The starting design was an antibody Fv that sat against a mostly helical surface of an archaeal DsrE family protein. Its CDR-H3 loop covered a hydrophobic patch, while neighboring loops met a largely acidic rim.

Target: MTDKKDLLVIISSSDREKILTALMYARNTHKYEWMGKVRVVFFGPAQRVLVDDAEIASEVDSMVTMVEPVACKYISDRDDLSEMTSKIGVRVEYVGTIIADYINRGFVPMVW

Starting design: VH: EVTLKESGPALVKPTQTLTLTCTFSGFSSSIEYMAVGWIRQPPGKALEWLANISRSNRKYYNPSLKNRLTISKDTSKNQVVLTMTNMDPVDTATYYCARIMLNMLYVWGQGTMVTVSS VL: DIQMTQSPSSLSASVGDRVTITCLASEDIKKLLAWYQQKPGKAPKLLIYASSKLQSGVPSRFSGSGSGTDYTLTISSLQPEDFATYYCQQSKSKEMTFGGGTKVEIK

The predicted pose of the binder on its target:
Amino acid sequence: MTDKKDLLVIISSSDREKILTALMYARNTHKYEWMGKVRVVFFGPAQRVLVDDAEIASEVDSMVTMVEPVACKYISDRDDLSEMTSKIGVRVEYVGTIIADYINRGFVPMVW
Amino acid sequence: EVTLKESGPALVKPTQTLTLTCTFSGFSSSIEYMAVGWIRQPPGKALEWLANISRSNRKYYNPSLKNRLTISKDTSKNQVVLTMTNMDPVDTATYYCARIMLNMLYVWGQGTMVTVSS
Amino acid sequence: DIQMTQSPSSLSASVGDRVTITCLASEDIKKLLAWYQQKPGKAPKLLIYASSKLQSGVPSRFSGSGSGTDYTLTISSLQPEDFATYYCQQSKSKEMTFGGGTKVEIK
Repeated sequence: MTDKKDLLVIISSSDREKILTALMYARNTHKYEWMGKVRVVFFGPAQRVLVDDAEIASEVDSMVTMVEPVACKYISDRDDLSEMTSKIGVRVEYVGTIIADYINRGFVPMVW
Repeated sequence: EVTLKESGPALVKPTQTLTLTCTFSGFSSSIEYMAVGWIRQPPGKALEWLANISRSNRKYYNPSLKNRLTISKDTSKNQVVLTMTNMDPVDTATYYCARIMLNMLYVWGQGTMVTVSS
Repeated sequence: DIQMTQSPSSLSASVGDRVTITCLASEDIKKLLAWYQQKPGKAPKLLIYASSKLQSGVPSRFSGSGSGTDYTLTISSLQPEDFATYYCQQSKSKEMTFGGGTKVEIK
């Protein structure tokens, strides 16, 4: 039995198409078991797009139990995004330690 | 909480250009990262969308008014500005600005009444 | 663009009544629909987003439903403070469009 690596997808870009591509990759990787656990962190300009774009928000909402998404609390509070981010189903937490914990547990980071 | 306030002239003469300003205050972030829309409502009538400016400065206009409208951000003043050319008495309305989230109008200003008459 | 047809344009009801307002879209909007309440002399206020999700602070007597082209706002037990005009708005397109509004009058 081959041990599959766990994947951490960090989505930072404000580019709509890059966000959609990252979400598609995260979803497919989970669905087809290409890797072990898949986790998503929104960290940066992507957090503003998440609350602006209803289709992206709907896509993320559909993946909440698959990838357990988290968004940076500092940016979310600064830009008044926290209420809407939580309503989409994305946890709002300080992500610096969360990212570090994932990496220390052997998750392979991938930044979009 | 973030609040929005519209400002501009209460009275405009026909053919003049209307300039409206939406100013953000309260618990603040830079308007550079805010999506904002403008909506109007003639007295006793329905809401009509005018224009949006996205967090990435993409601009969207009501097709029926597109050639009369310009929306922009002035980040140095923490303001969003709407201009509407060639005003006519039919444009008499309350004008609102609002913060956009999920392509909807999440938080509204109080509105400003603009009357267009000689 | 996406046309929104809202009905009825007005209605009268008694406190405690169940009130239903409908909104029809000219194409499938995939539940991307918002409802707003506007009291006389005031700015509109967001009630419901994504067809059925309540905005914070909105009483649970308000609910939304629908899919595809057909959407409904329901007030389960009308209260005196619910006297207002209600608007739907499709949130699928960046070019926002509103329904014509429904004025709810309390008898």

With each chain numbered sequentially, heavy-chain Met101, Leu102 and Tyr106 gathered around the target's Met84, and heavy-chain Arg55 and Arg99 formed salt bridges nearby. All structures and binding effects here were computed, and none was tested experimentally.

## Light-chain L32Y/Y49R

Light-chain Leu32 rested on the target's Ala54, and framework Tyr49 on its Lys87. All told, L32Y/Y49R was predicted to bind far more weakly than the start, which remained the current lead. No reliable pose emerged to show which substitution was responsible.

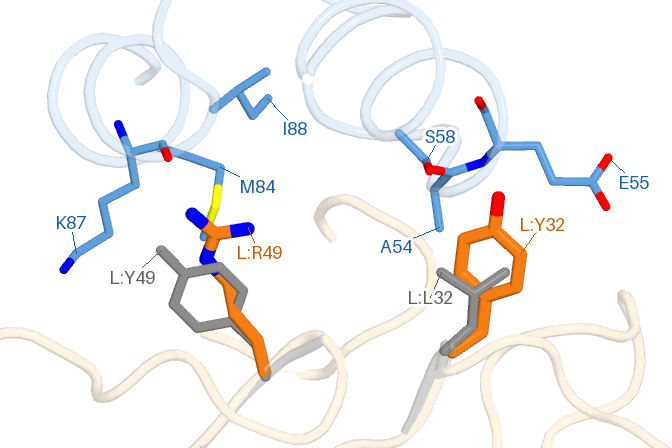
Light-chain L32Y/Y49R overlaid on the earlier pose, with old side chains gray, new ones orange and target residues, including Ala54 and Lys87, blue. Dashes in these pictures mark polar contacts in a single prediction; some don't hold up in repeat predictions, and the text doesn't count them.

## Heavy-chain Y33V/L102Q

Heavy-chain Tyr33, in CDR-H1, lay against target Arg48. Heavy-chain Leu102 touched target Val51, Ala54 and Met84, and shared a backbone hydrogen bond with Val51. Y33V/L102Q was expected to leave the antibody about as able to bind, and was not kept. Valine still met Arg48, and glutamine retained the backbone bond while adding another to target Asp52, which may explain the tolerance.

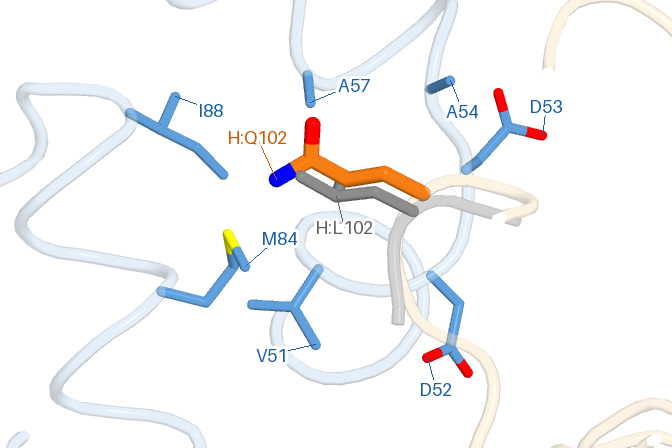
Heavy-chain L102Q among target Val51, Asp52, Ala54 and Met84.

## Heavy-chain S56Q, light-chain K94R

Heavy-chain Ser56, in CDR-H2, had no steady contact, while light-chain Lys94, in CDR-L3, grazed target Asp52 and Asp53. Here S56Q/K94R raised predicted binding and became the current lead. Arginine formed salt bridges with both aspartates, whereas glutamine only brushed the target. Arginine's broad, positively charged tip probably suited this acidic pair, though neither substitution was tried alone.

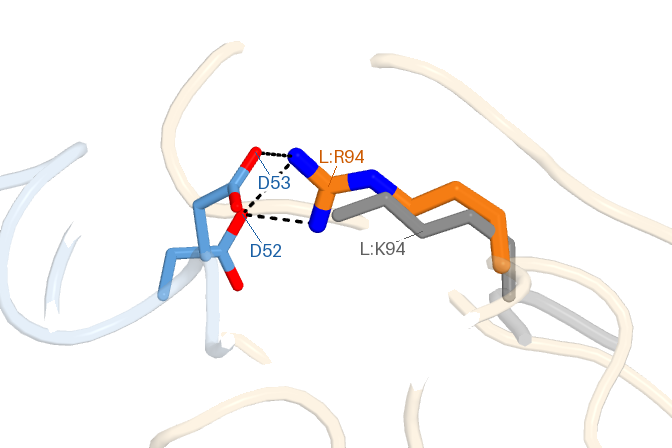
Light-chain K94R beside target Asp52 and Asp53.

## Heavy-chain S54D, light-chain E95P

Heavy-chain Ser54, in CDR-H2, skimmed target Asp52, and light-chain Glu95, in CDR-L3, made no lasting contact. Set against the current lead, S54D/E95P was a stronger binder in the model and was carried forward. Neither new residue steadily touched the target, so direct contacts did not explain the gain. Proline may have stiffened the loop carrying light-chain Arg94.

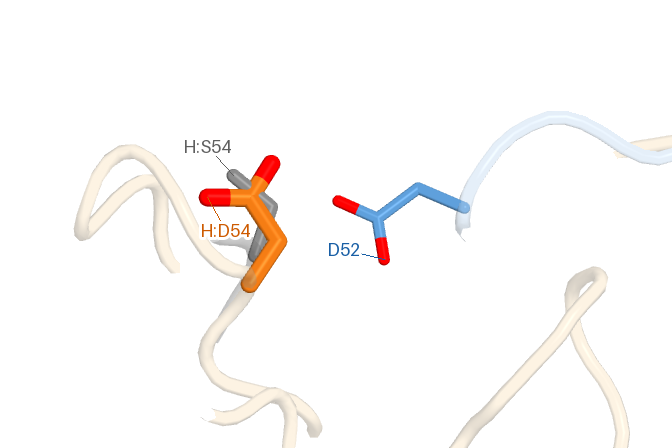
Heavy-chain S54D near target Asp52.

## Heavy-chain R99N, light-chain Y49Q

Heavy-chain Arg99, in CDR-H3, formed a salt bridge with target Asp80, while light-chain Tyr49 now only grazed target Lys87. Overall, R99N/Y49Q was predicted to bind more weakly and was dropped. Glutamine reached target Met84, but the salt bridge disappeared, as did hydrogen bonds from other binder residues to target Asp52 and Lys87. Together these losses may have outweighed the new contacts.

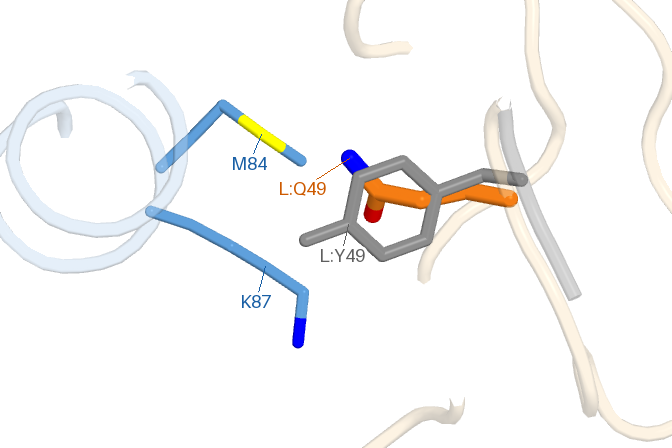
Light-chain Y49Q beside target Met84 and Lys87.

## Heavy-chain Y106N, light-chain S56K

Heavy-chain Tyr106 hydrogen-bonded to target Glu83 and leaned on both it and Met84. Light-chain Ser56, in CDR-L2, hydrogen-bonded to target Lys87. Y106N/S56K was expected to leave the antibody less able to bind. Asparagine held no steady contact and lysine scarcely reached Glu83, suggesting that the ring's packing, the hydrogen bonds or both had mattered.

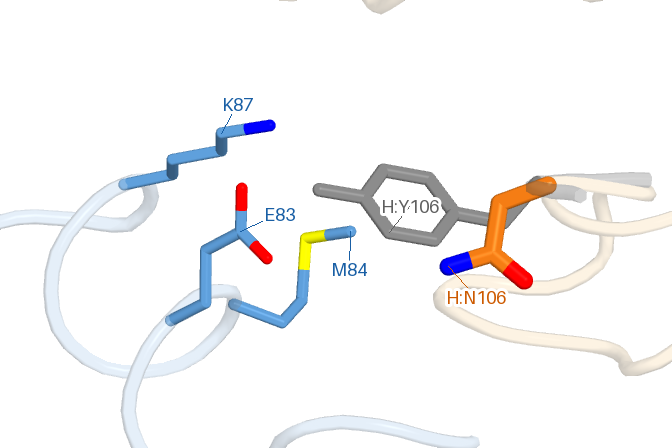
Heavy-chain Y106N with target Glu83, Met84 and Lys87.

## Heavy-chain L102P, light-chain S56R

Heavy-chain Leu102 held the target's Val51 through packing and a backbone bond, and light-chain Ser56 bonded to its Lys87. Here L102P/S56R sharply lowered computed binding. The antibody could not be placed with confidence. Proline lacks a backbone amide hydrogen and restricts loop shape, so it may have disrupted the pairing, although arginine could also have contributed.

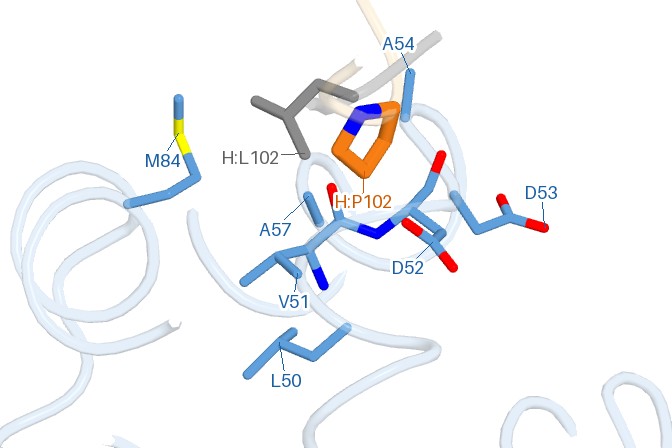
Heavy-chain L102P overlaid on the earlier pose, near target Val51, Ala54 and Met84.

## Heavy-chain Y33D/Q56S

In the current lead, heavy-chain Tyr33 touched target Arg48 and Asp79, while heavy-chain Gln56 brushed target Val49. Compared with that design, Y33D/Q56S was a far weaker predicted binder. The new aspartate still met Arg48 but sat close to Asp79, making repulsion between negative charges a plausible cause. The restored serine found no steady partner.

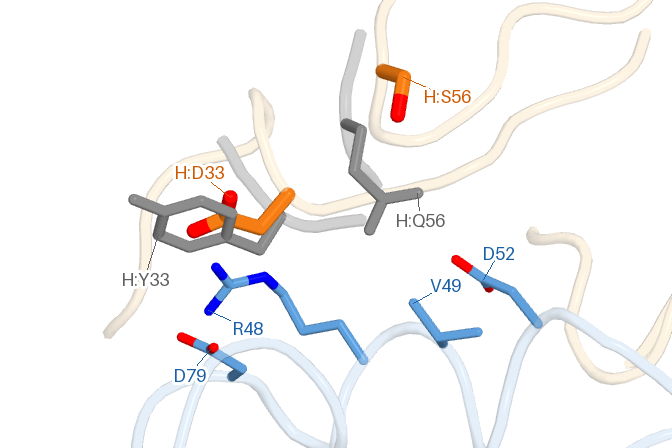
Heavy-chain Y33D/Q56S with target Arg48, Val49, Asp52 and Asp79.

## Light-chain L32K/S56Q

Light-chain Leu32, in CDR-L1, covered target Ala54, and light-chain Ser56 hydrogen-bonded to target Lys87. Taken together, L32K/S56Q gave much weaker modeled binding. Lysine still touched Ala54, but glutamine lost the hydrogen bond, and heavy-chain Arg55 and Leu102 lost some packing. A charge beside the small, nonpolar alanine may have unsettled the patch.

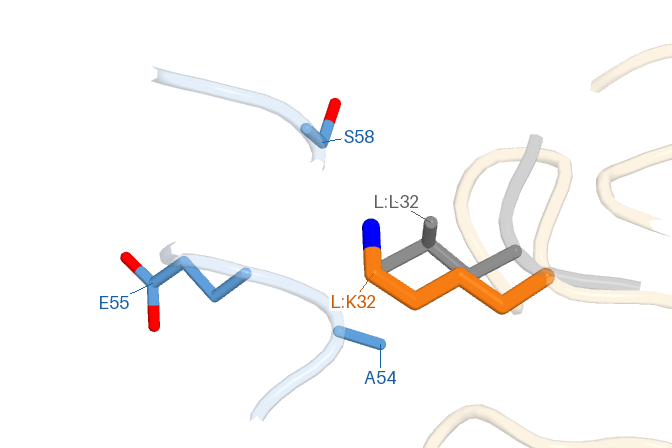
Light-chain L32K beside target Ala54, Glu55 and Ser58.

## Heavy-chain Q56R, light-chain S91A

Heavy-chain Gln56 lightly touched target Val49, as light-chain Ser91, in CDR-L3, did target Ala54. Q56R/S91A was expected to leave the antibody far less able to bind. Arginine made no steady contact, and alanine remained marginal. Heavy-chain Asn103 lost its backbone bond to target Asp52, which hinted at a shifted CDR-H3, but the substituted residues' own contacts explained little.

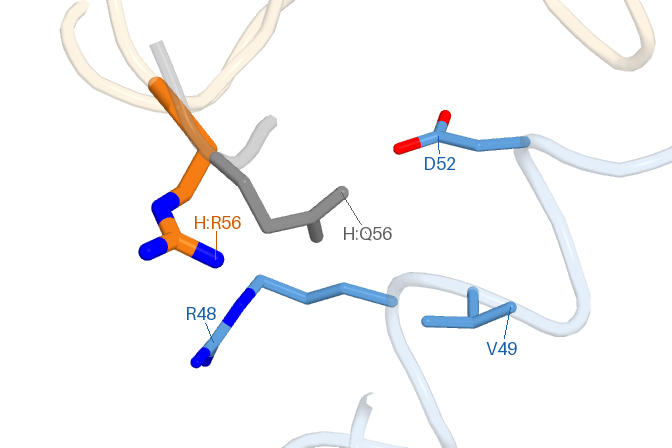
Heavy-chain Q56R near target Arg48, Val49 and Asp52.

## Heavy-chain F27Y/Y33R

In heavy-chain CDR-H1, Phe27 had no stable target contact, while Tyr33 lay against target Arg48 and Asp79. Here F27Y/Y33R lowered predicted binding. The new tyrosine stayed unengaged. Arginine gained a salt bridge to Asp79 but approached the target's Arg48 and Arg78, so this mixed-charge site appeared to prefer a neutral residue.

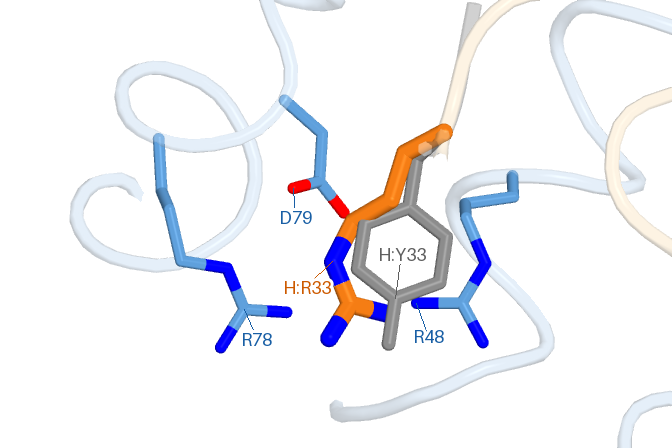
Heavy-chain Y33R among target Arg48, Arg78 and Asp79.

## Heavy-chain L102Y, light-chain L32S

Both leucines touched target Ala54, with heavy-chain Leu102 also covering target Val51 and Met84. Set against the current lead, L102Y/L32S was a much weaker binder in the model. It yielded no dependable pose. Tyrosine may have crowded the patch, or serine may have been too small to cover its edge.

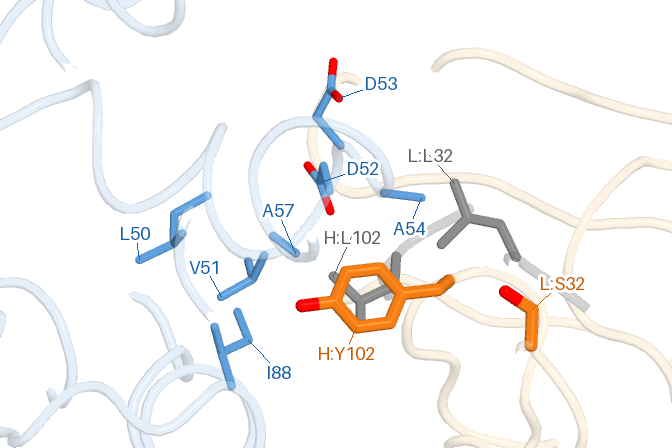
Heavy-chain L102Y and light-chain L32S near target Val51, Ala54 and Ala57.

## Heavy-chain F27H/M101L

Heavy-chain Phe27 lacked a steady contact, whereas heavy-chain Met101 nestled against target Val51 and Met84. All told, F27H/M101L was predicted to bind far more weakly. Its placement was uncertain, so the cause stayed open. Branched leucine might not have fitted where flexible methionine did, or histidine might have disturbed the shape of CDR-H1.

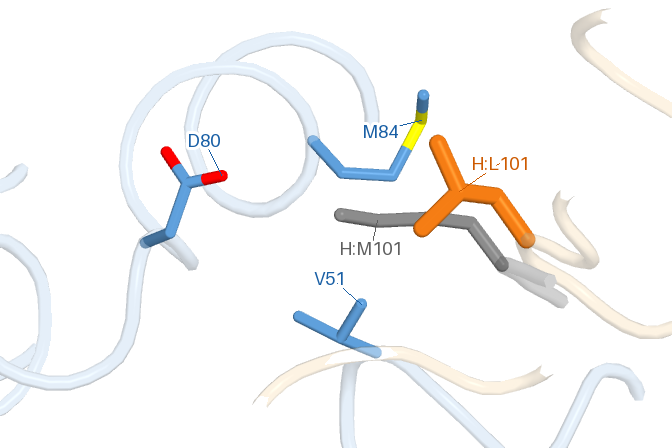
Heavy-chain M101L with target Val51, Asp80 and Met84.

## Heavy-chain R99K/L102D

Heavy-chain Arg99 paired with target Asp80, and heavy-chain Leu102 occupied the hydrophobic patch. R99K/L102D was expected to leave the antibody much less able to bind. No convincing complex emerged. Lysine preserved the positive charge, so the likelier culprit was aspartate, which would face nonpolar surface near the target's own Asp52 and Asp53.

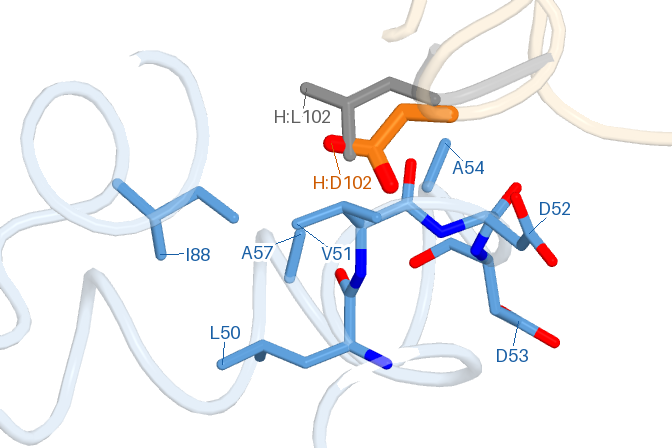
Heavy-chain L102D overlaid on the earlier pose, near target Val51, Asp52, Asp53 and Ala54.

## Heavy-chain N103E/Y106F

In heavy-chain CDR-H3, Asn103 shared a backbone bond with target Asp52, and Tyr106 bonded to target Glu83 while touching Met84. Here N103E/Y106F greatly lowered computed binding. The pose was too uncertain to read. Glutamate brought negative charge toward an acidic surface and phenylalanine removed a hydrogen-bonding hydroxyl, so either could have hurt.

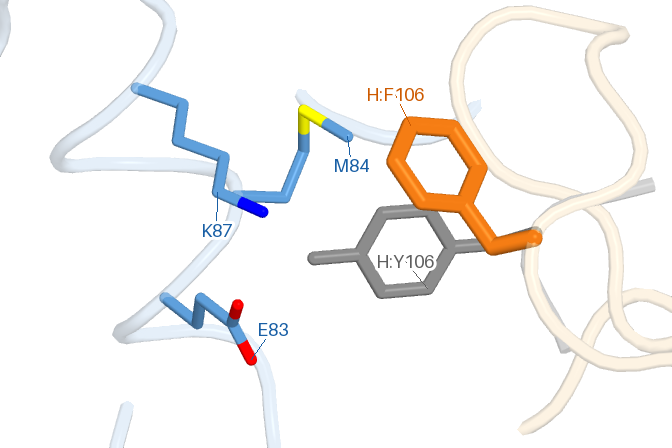
Heavy-chain Y106F beside target Glu83, Met84 and Lys87.

## Heavy-chain N103D, light-chain Y49V

Heavy-chain Asn103 paired with the backbone of target Asp52, and light-chain Tyr49 skimmed target Lys87. Next to the current lead, N103D/Y49V was a far weaker predicted binder. It too lacked a reliable pose. Repulsion from Asp52 would fit both acidic replacements of Asn103, although each came with a second substitution.

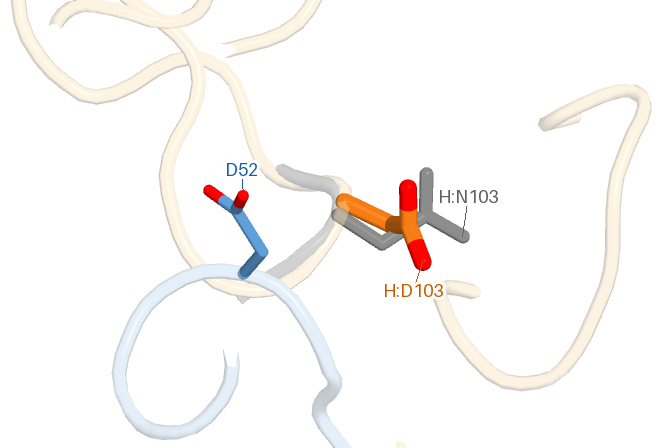
Heavy-chain N103D overlaid on the earlier pose, beside target Asp52.

## Heavy-chain R55V/R99N

Heavy-chain Arg55, in CDR-H2, stretched across target Arg48, Val51, Asp52 and Leu81, forming a salt bridge with Asp52. Heavy-chain Arg99 bridged to target Asp80. Overall, R55V/R99N was predicted to bind more strongly and became the current lead.

Both salt bridges vanished and asparagine made no steady contact, but valine still rested on Arg48 and Asp52. Heavy-chain Ser28 gained hydrogen bonds to the target's Asp80 and Asp77 backbone, perhaps because shorter side chains let CDR-H1 settle closer. R99N had fared worse alongside light-chain Y49Q, so the accompanying substitution evidently mattered.

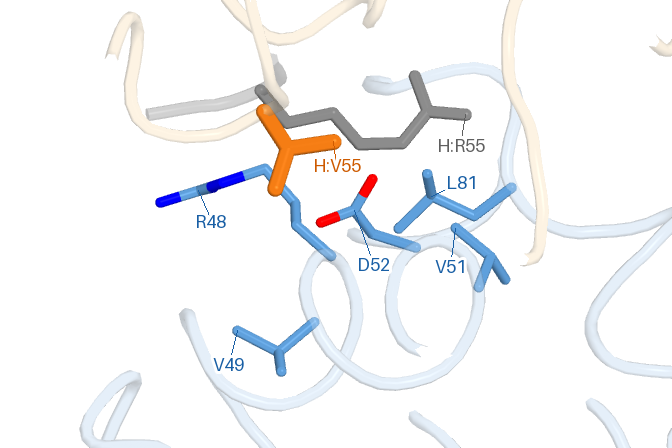
Heavy-chain R55V with target Arg48, Val51, Asp52 and Leu81.

## What the target wants

The R55V/R99N variant was the best overall, with a confidently modeled interface and far stronger predicted binding than the start. It carried heavy-chain S54D/R55V/S56Q/R99N and light-chain K94R/E95P.

Final design: VH: EVTLKESGPALVKPTQTLTLTCTFSGFSSSIEYMAVGWIRQPPGKALEWLANIDVQNRKYYNPSLKNRLTISKDTSKNQVVLTMTNMDPVDTATYYCANIMLNMLYVWGQGTMVTVSS VL: DIQMTQSPSSLSASVGDRVTITCLASEDIKKLLAWYQQKPGKAPKLLIYASSKLQSGVPSRFSGSGSGTDYTLTISSLQPEDFATYYCQQSKSRPMTFGGGTKVEIK

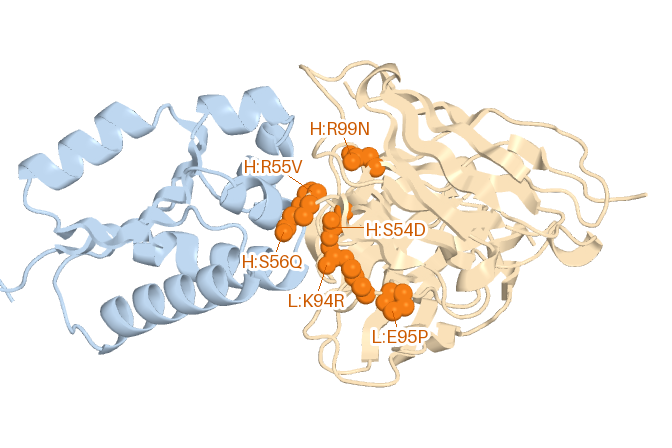
The final complex, with the target pale blue, the binder pale orange and side chains that differ from the start as orange spheres.

The predictions favored an uncharged CDR-H3 core over the target's Val51, Ala54 and Met84: heavy-chain Met101, Leu102 and Tyr106, flanked by light-chain Leu32. Glutamine appeared tolerable at heavy-chain position 102, whose backbone, with that of Asn103, paired with target Val51 and Asp52.

Around the rim, they favored light-chain Arg94 and Lys53 opposite target Asp52 and Asp61, and small hydrogen-bonding residues elsewhere: heavy-chain Ser28 by target Asp80, and light-chain Ser56 by target Lys87. Neutral side chains at heavy-chain positions 33 and 55 suited target Arg48, and not every salt bridge was needed.

Because substitutions came in pairs, individual verdicts remained inferences. Still, the predictions argued against either charge at heavy-chain position 33, proline, aspartate or tyrosine at 102, acids at 103, and giving up the nonpolar cover of the central patch.